# Fitting a nanobody to a DUF4387 protein

How does a binder cover a surface where oily rings lie among charged side chains? This site, on a DUF4387 domain-containing protein from Pseudomonadota, combines a loop bearing proline and phenylalanine with strands bearing aromatic residues, lysines and arginine. Burying the rings is favorable, but charges stripped of water need new partners.

Target: MTKLGDVVERIRSKNAGPFWITVDIFCGDLEVFNLVRNTVTIPLVLQLTKVPIEALKRFELEDLMVVKFSFHRQEIQGSRGDRDMHGAQIANLFLELNIKVLV

Starting nanobody: QVQLVESGGGLVQAGGSLRLSCAASERLSSFLDMGWFRQAPGKEREFVAAISIRFGPTDYADSVKGRFTISRDNNKNTISLQMNSLKPEDTAVYYCAARSAAEMPDLDLEWKHWGQGTQVTVSS

The predicted pose of the binder on its target:
Amino acid sequence: MTKLGDVVERIRSKNAGPFWITVDIFCGDLEVFNLVRNTVTIPLVLQLTKVPIEALKRFELEDLMVVKFSFHRQEIQGSRGDRDMHGAQIANLFLELNIKVLV
Amino acid sequence: QVQLVESGGGLVQAGGSLRLSCAASERLSSFLDMGWFRQAPGKEREFVAAISIRFGPTDYADSVKGRFTISRDNNKNTISLQMNSLKPEDTAVYYCAARSAAEMPDLDLEWKHWGQGTQVTVSS
Repeated sequence: MTKLGDVVERIRSKNAGPFWITVDIFCGDLEVFNLVRNTVTIPLVLQLTKVPIEALKRFELEDLMVVKFSFHRQEIQGSRGDRDMHGAQIANLFLELNIKVLV
Repeated sequence: QVQLVESGGGLVQAGGSLRLSCAASERLSSFLDMGWFRQAPGKEREFVAAISIRFGPTDYADSVKGRFTISRDNNKNTISLQMNSLKPEDTAVYYCAARSAAEMPDLDLEWKHWGQGTQVTVSS
């Protein structure tokens, strides 16, 4: 098992309007892009983020070597700085994601 | 093509109320989020309020919290903005906007559809 963050060039998460978070996985080259597109699947990300399937979107941007996810916040009441921290923490979850690299 | 048409703007005295409406040419369920923005002369367009169509939550700019309420009517394909305790600083053109899951990922979740705007003027 290999950590996604050790394979890809960079992972970035950001807020997209009031209700959505986006995560961009910058793969760096085509070989890594094909690995990521085949291993970082919708089921895996649903398990990671714990959102319902209708709240998750996945895109493959081959021209940019980016795999992108967008998902709806699962909001919690009592929102002081928790929502802002949640956006930044999502990239860390993806960095630590274990994937299988096949030989 | 999606069309959004605002109505309900006008002139009102400070402390008064207005209710804006935005009619969509499609069912609201075809959108992810809808919302209201405003632009005063010489200023940049600013966020006012939004509603997650699919999931229900609302959000407001700090300057309007407690005074403005966004709501929807799925049967009429409209969203509304109830504006209470209006101040001269609320004077602006108010725009309805919508976001949808587009096929082009670089535009996904952007506010892609806009109305032409309705003028709200709050006098002292």

All structures and binding outcomes here are predicted, not measured. Residues are numbered sequentially along each chain, not by an antibody scheme. Replacements are always in the nanobody, and each variant is compared with the template, the best design so far.

## P105G

Problem: Pro105 in CDR3 rests against target Phe59. Is P105G worth pursuing for binding?

Solution: Not for binding, which is predicted to be about unchanged, so the template stays. Glycine only grazes target Phe59, Leu61 and Lys68, suggesting that the proline's packing contributes little.

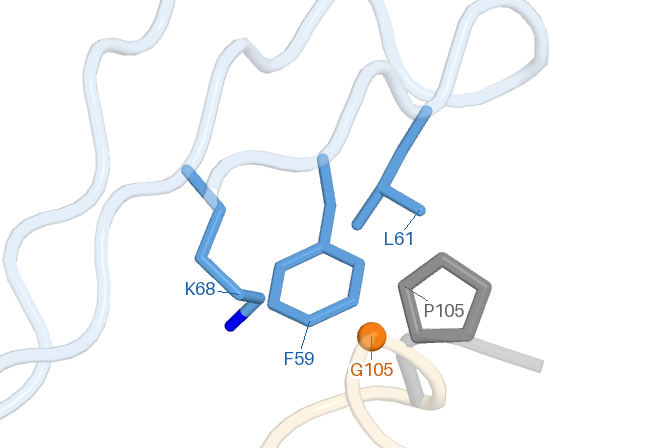
P105G, with the old side chain gray, the new orange, and target Phe59, Leu61 and Lys68 blue. Here and below, any dashes link polar atoms that lie close in one sampled model; the description keeps to bonds found in a majority of the models.

## D59S/R99M

Problem: Asp59 in CDR2 lies against target Pro18 and Phe19; Arg99 in CDR3 hydrogen-bonds to the backbone of target Ala16. Does D59S/R99M hold on as well as before?

Solution: Yes, and even better in the prediction; it becomes the template. Serine keeps the packing, methionine makes only faint contact, and binder Ala50 and Ala102 now meet target Pro18 and Phe59, respectively. Removing charge near the nonpolar loop may help, though neither replacement can be credited alone.

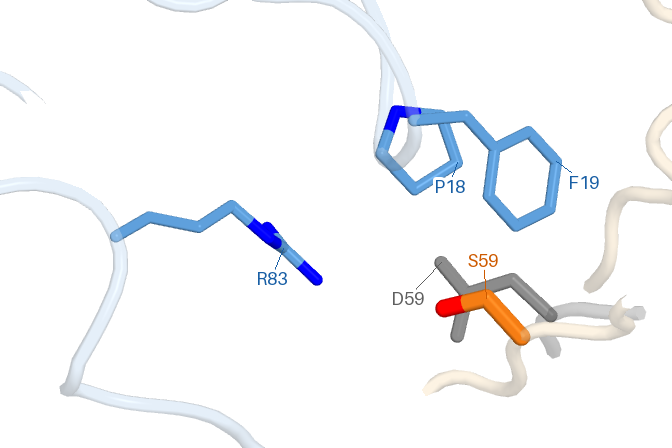
D59S beside target Pro18, Phe19 and Arg83.

## T58W

Problem: Thr58 in CDR2 just brushes target Phe19. Should T58W go into affinity maturation?

Solution: No; it is predicted to undermine binding severely. No reliable pose emerges, perhaps because the bulky indole disturbs CDR2.

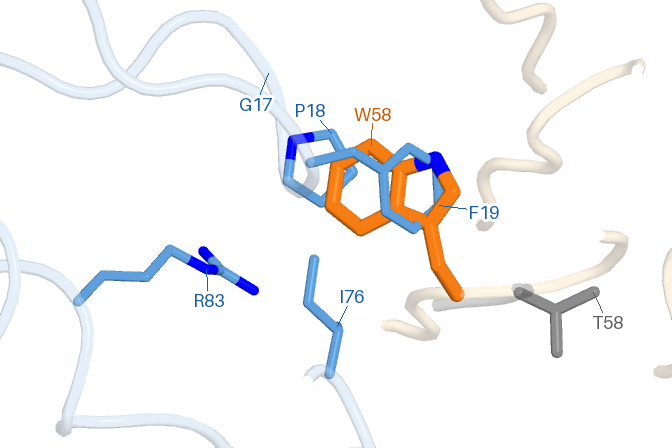
T58W laid onto the template's pose, near target Pro18, Phe19 and Ile76.

## A102V/D108R/W111V

Problem: In CDR3, Ala102 meets target Phe59, Asp108 forms a salt bridge with target Lys68, and Trp111 skims target Gly17 and Pro18. Is A102V/D108R/W111V worth pursuing?

Solution: No, it is predicted to bind worse. The pose shifts: Val102 meets target Trp20, Val111 has no stable contact, and binder Asp33 loses its hydrogen bond to Trp20. Arg108 forfeits the salt bridge, one plausible cost among several.

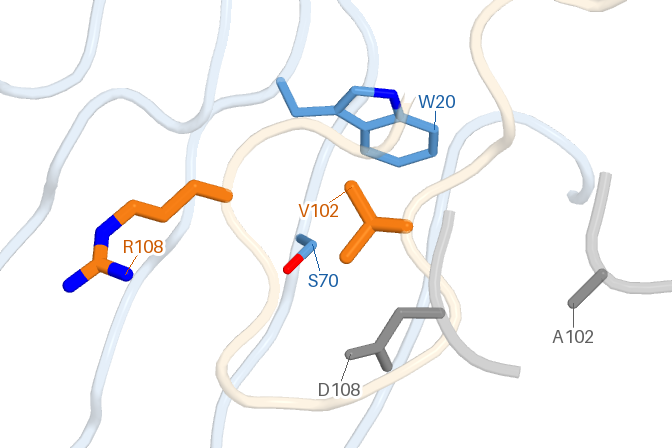
A102V/D108R near target Trp20 and Ser70, with the template laid onto the new pose.

## F55D/S59P

Problem: In CDR2, Phe55 nestles among target Trp20, Glu54, Ala55 and His72, while Ser59 contacts target Pro18 and Phe19. Does F55D/S59P hold on as well?

Solution: No, its modelled grip is far weaker. The nanobody cannot be placed with confidence. Aspartate may repel target Glu54, and proline may strain the backbone.

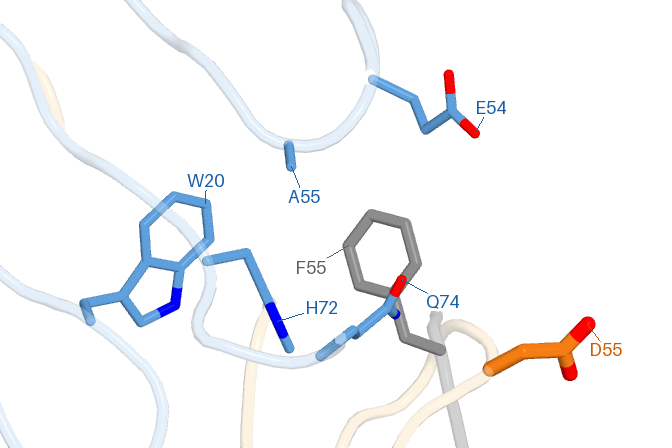
F55D with target Trp20, Glu54, Ala55 and His72.

## A50K/S52T

Problem: In CDR2, Ala50 sits against target Pro18 and Phe19; Ser52 touches Phe19 and hydrogen-bonds to target His72. Should A50K/S52T go into maturation?

Solution: No; computed binding falls sharply. No convincing complex forms. Lysine probably finds little room against the loop, and threonine's methyl may add crowding.

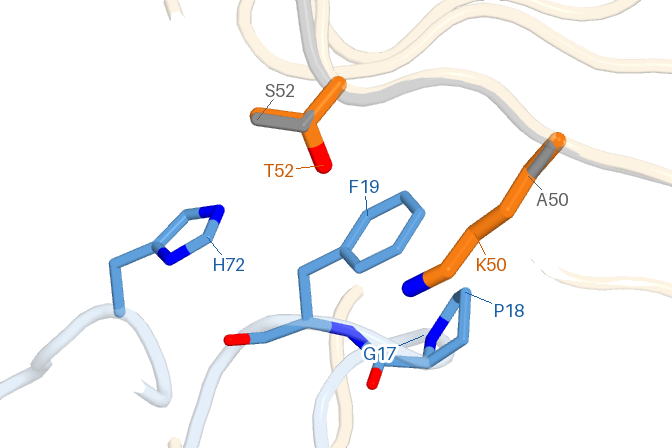
A50K/S52T laid onto the template's pose, near target Pro18, Phe19 and His72.

## T58A

Problem: Thr58 has only glancing contact with target Phe19. Is trimming it with T58A worth pursuing?

Solution: No, predicted binding is worse. Alanine grazes Phe19 too, so contacts do not explain the loss. Threonine's branched side chain may support the shape of CDR2.

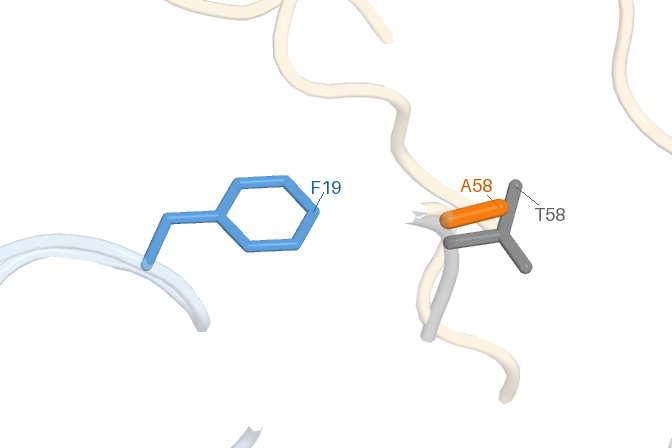
T58A beside target Phe19.

## L32Q/S59R

Problem: Leu32 in CDR1 leans on target Trp20 and Lys57, and Ser59 on target Pro18 and Phe19. Does L32Q/S59R hold on as well?

Solution: No, it is expected to hold less well. In a shifted pose, Arg59 hydrogen-bonds to the Pro18 backbone and pairs with target Asp82, but approaches the like charge of target Arg73. Gln32 scarcely reaches Trp20. Lost packing and repulsion may outweigh the new polar bonds.

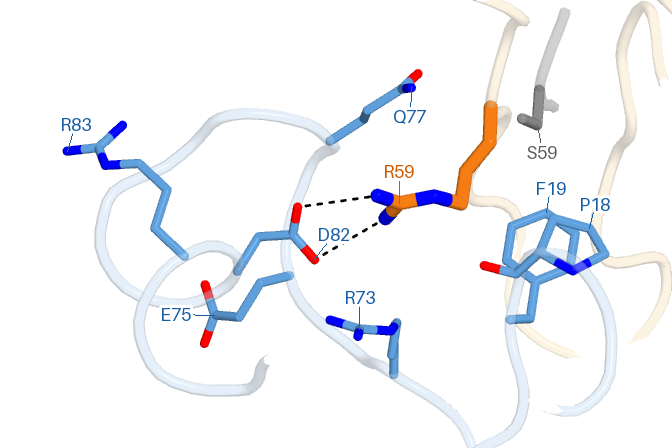
S59R among target Pro18, Phe19, Arg73 and Asp82.

## A50I

Problem: Ala50 presents a methyl group to target Pro18 and Phe19. Should A50I go into maturation?

Solution: No; it is predicted to weaken binding greatly. Isoleucine contacts the same pair, but binder Ala102 loses its packing against target Phe59. Extra bulk here may keep the rest of the interface from seating.

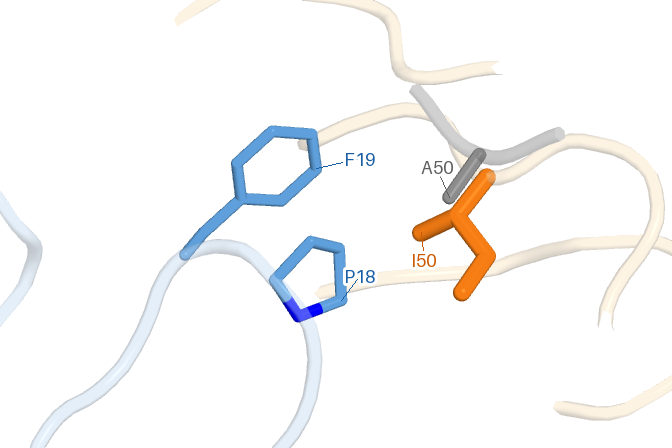
A50I beside target Pro18 and Phe19.

## S59W/A102I/L109W

Problem: Ser59 contacts target Pro18 and Phe19, Ala102 meets target Phe59, and Leu109 in CDR3 covers target Ala16, Trp20 and Ser70. Is S59W/A102I/L109W worth pursuing?

Solution: Not for binding; the prediction hardly moves, and the template stays. Trp59 keeps the loop contacts, and Trp109 covers target Ala16, Trp20 and Thr22. Ile102 disengages while binder Met104 gains target Trp20 and Lys57, so gains and losses may cancel.

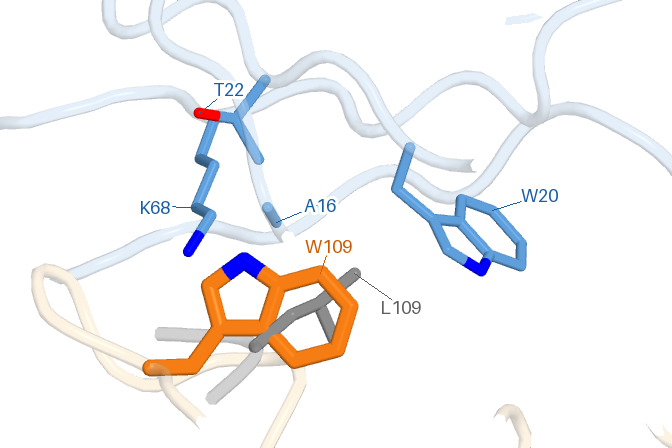
L109W near target Ala16, Trp20 and Thr22, with the template laid onto the new pose.

## L32V/A50G/T58S

Problem: Leu32 contacts target Trp20 and Lys57, Ala50 contacts target Pro18 and Phe19, and Thr58 brushes Phe19. Does L32V/A50G/T58S hold on as well?

Solution: No, its predicted hold is much poorer. Valine keeps only Trp20, glycine and serine merely skim Phe19, and binder Ser59 comes away from Pro18. Shrinking all three side chains probably leaves gaps.

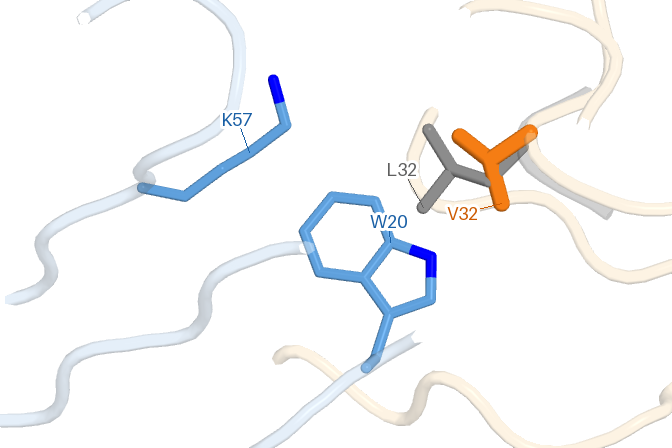
L32V with target Trp20 and Lys57.

## D33I/P105V/D108E

Problem: Asp33 in CDR1 touches target Phe19 and hydrogen-bonds to target Trp20. Pro105 grazes target Phe59 through Leu61, and Asp108 pairs with target Lys68. Should D33I/P105V/D108E go into maturation?

Solution: No; modelled binding suffers badly. The pose becomes uncertain. Isoleucine's side chain cannot accept a hydrogen bond from Trp20, a plausible but unisolated cause.

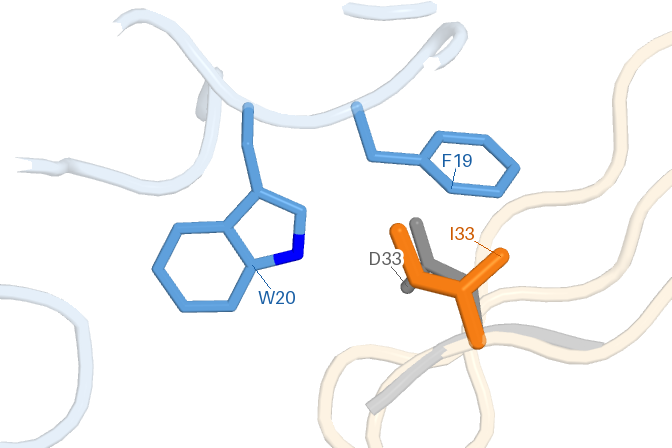
D33I laid onto the template's pose, beside target Phe19 and Trp20.

## L32M/I51V/T58N

Problem: Leu32 rests on target Trp20 and Lys57, while Ile51 and Thr58 in CDR2 lightly touch target Phe19. Is L32M/I51V/T58N worth pursuing?

Solution: No, it is computed to bind worse. Those contacts persist, although binder Ala102 slips off target Phe59. The local contacts offer no clear explanation.

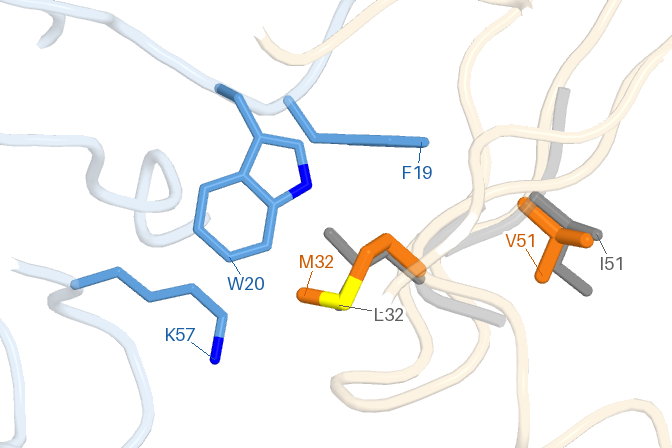
L32M/I51V with target Phe19, Trp20 and Lys57.

## R54I/M104A/P105G

Problem: Arg54 in CDR2 sits near the positive charge of target Lys57. In CDR3, Met104 has no lasting contact and Pro105 skims target Phe59 through Leu61. Does R54I/M104A/P105G hold on as well?

Solution: Yes, and it is predicted to hold better, making it the new template. Ile54 brushes target Glu54, Ala104 and Gly105 lack steady partners, and binder Asp108 and Leu109 gain packing against target Lys68 and Phe59, respectively. Relief of charge repulsion may explain the gain, though a reshaped CDR3 could contribute.

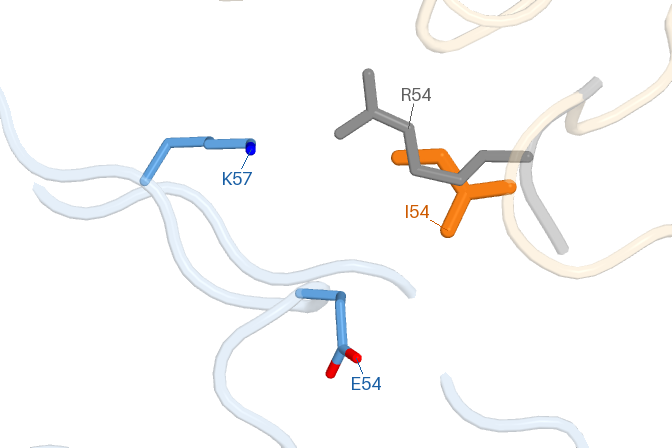
R54I beside target Glu54 and Lys57.

## A101Q

Problem: Ala101 in CDR3 has no consistent target contact in this template. Should A101Q go into maturation?

Solution: Yes; it is predicted to boost binding and joins the template. Glutamine finds no steady partner either, but the pose shifts. Binder Leu107 meets target Leu64 and forms a backbone hydrogen bond with target Lys68, while Asp108 trades its Lys68 salt bridge for one with target Arg12. The benefit seems indirect, perhaps through loop conformation.

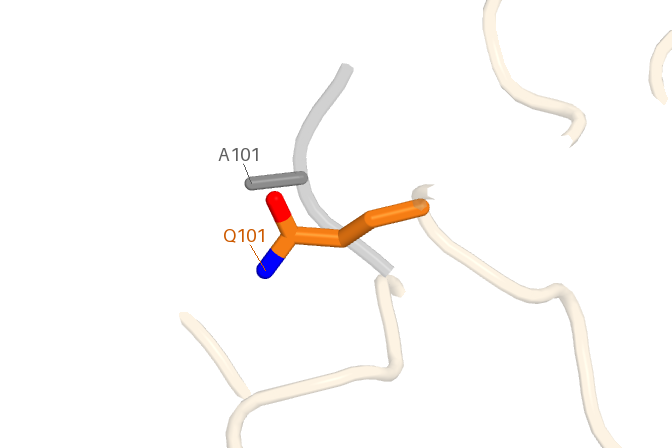
A101Q, with no target residue close enough to draw.

## M99L/D108S/L109N

Problem: Met99 grazes target Ala16 and Gly17, Asp108 bridges target Arg12 and Lys14, and Leu109 covers target Ala16, Trp20 and Thr22. Is M99L/D108S/L109N worth pursuing?

Solution: No, predicted binding is far worse. Leu99 loses contact and Ser108 makes no salt bridge. Asn109 hydrogen-bonds to target Thr22, Lys68 and the Asn15 backbone, apparently too little to repay the lost charge pairing and Trp20 packing.

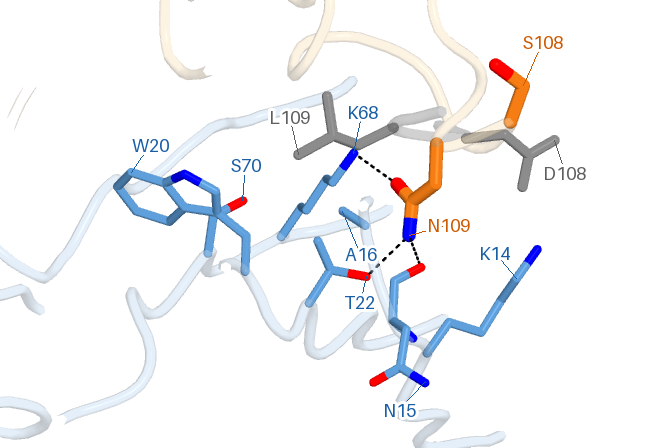
D108S/L109N among target Lys14, Asn15, Trp20, Thr22 and Lys68.

## S59A/D106T/L109Y

Problem: Ser59 contacts target Pro18 and Phe19, Asp106 in CDR3 brushes target Lys68, and Leu109 lies across target Ala16, Trp20 and Thr22. Does S59A/D106T/L109Y hold on as well?

Solution: No, it is expected to hold far less well. Ala59 keeps its contacts and Thr106 gains a backbone hydrogen bond with Lys68, but Tyr109 retains only Ala16, and binder Ala50 loses Pro18. Tyrosine may fit poorly; size alone is an unlikely reason, since an earlier variant tolerates tryptophan.

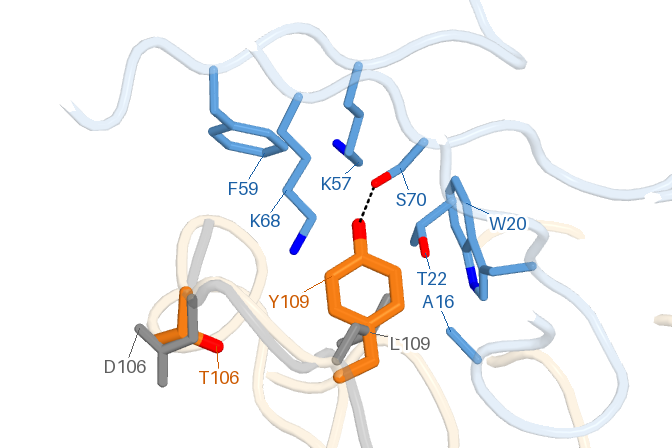
D106T/L109Y among target Ala16, Trp20, Thr22 and Lys68.

## F55N

Problem: Phe55 presses against target Glu54 and His72. Should F55N go into maturation?

Solution: No; predicted binding drops steeply. Asparagine hardly reaches target His72 and Gln74. A small amide probably cannot replace the ring's broad packing surface.

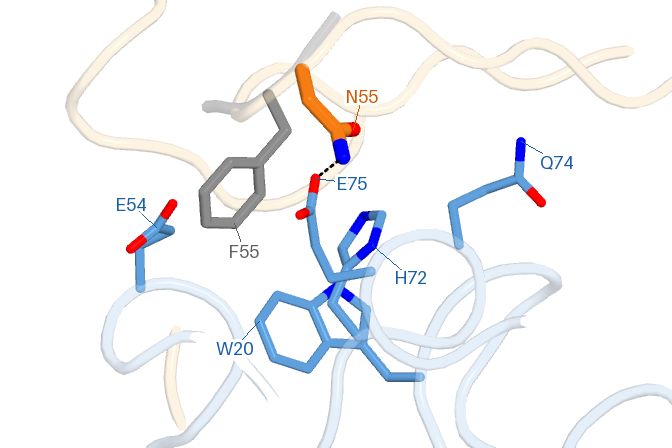
F55N with target Glu54, His72 and Gln74.

## What this target wants

The best design carries R54I/D59S/R99M/A101Q/M104A/P105G. It is predicted to bind far better than the start, with moderate confidence in its modelled interface.

Final nanobody: QVQLVESGGGLVQAGGSLRLSCAASERLSSFLDMGWFRQAPGKEREFVAAISIIFGPTSYADSVKGRFTISRDNNKNTISLQMNSLKPEDTAVYYCAAMSQAEAGDLDLEWKHWGQGTQVTVSS

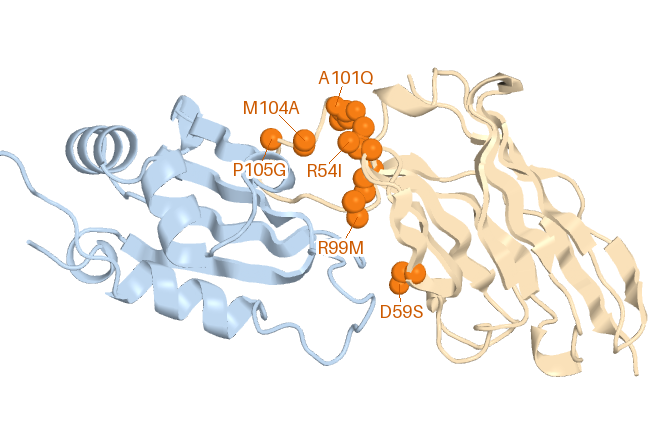
The final complex, with the target pale blue, the nanobody pale orange, and side chains differing from the start as orange spheres.

Around target Pro18 and Phe19, the predictions favor alanine at binder position 50 and an uncharged residue such as serine at 59, with Thr58 retained despite its slight contact. They favor a ring at 55 against target His72, and keeping Leu32, Asp33 and Ser52, although those three change only in combinations. Leu32 packs against target Trp20, Asp33 hydrogen-bonds to it, and Ser52 hydrogen-bonds to His72.

In CDR3, the favored arrangement has acidic Asp108 facing target Arg12 and Lys14, between nonpolar neighbors: Leu107 on target Phe26, Leu61 and Leu64, and Leu109 on target Ala16, Trp20 and Thr22. Gln101 appears to encourage this arrangement indirectly.

The predictions argue against bulk at 50 or 58 and, more tentatively, against positive charge near the target's lysines and arginines. They also disfavor giving up nonpolar packing, even where new hydrogen bonds appear in exchange.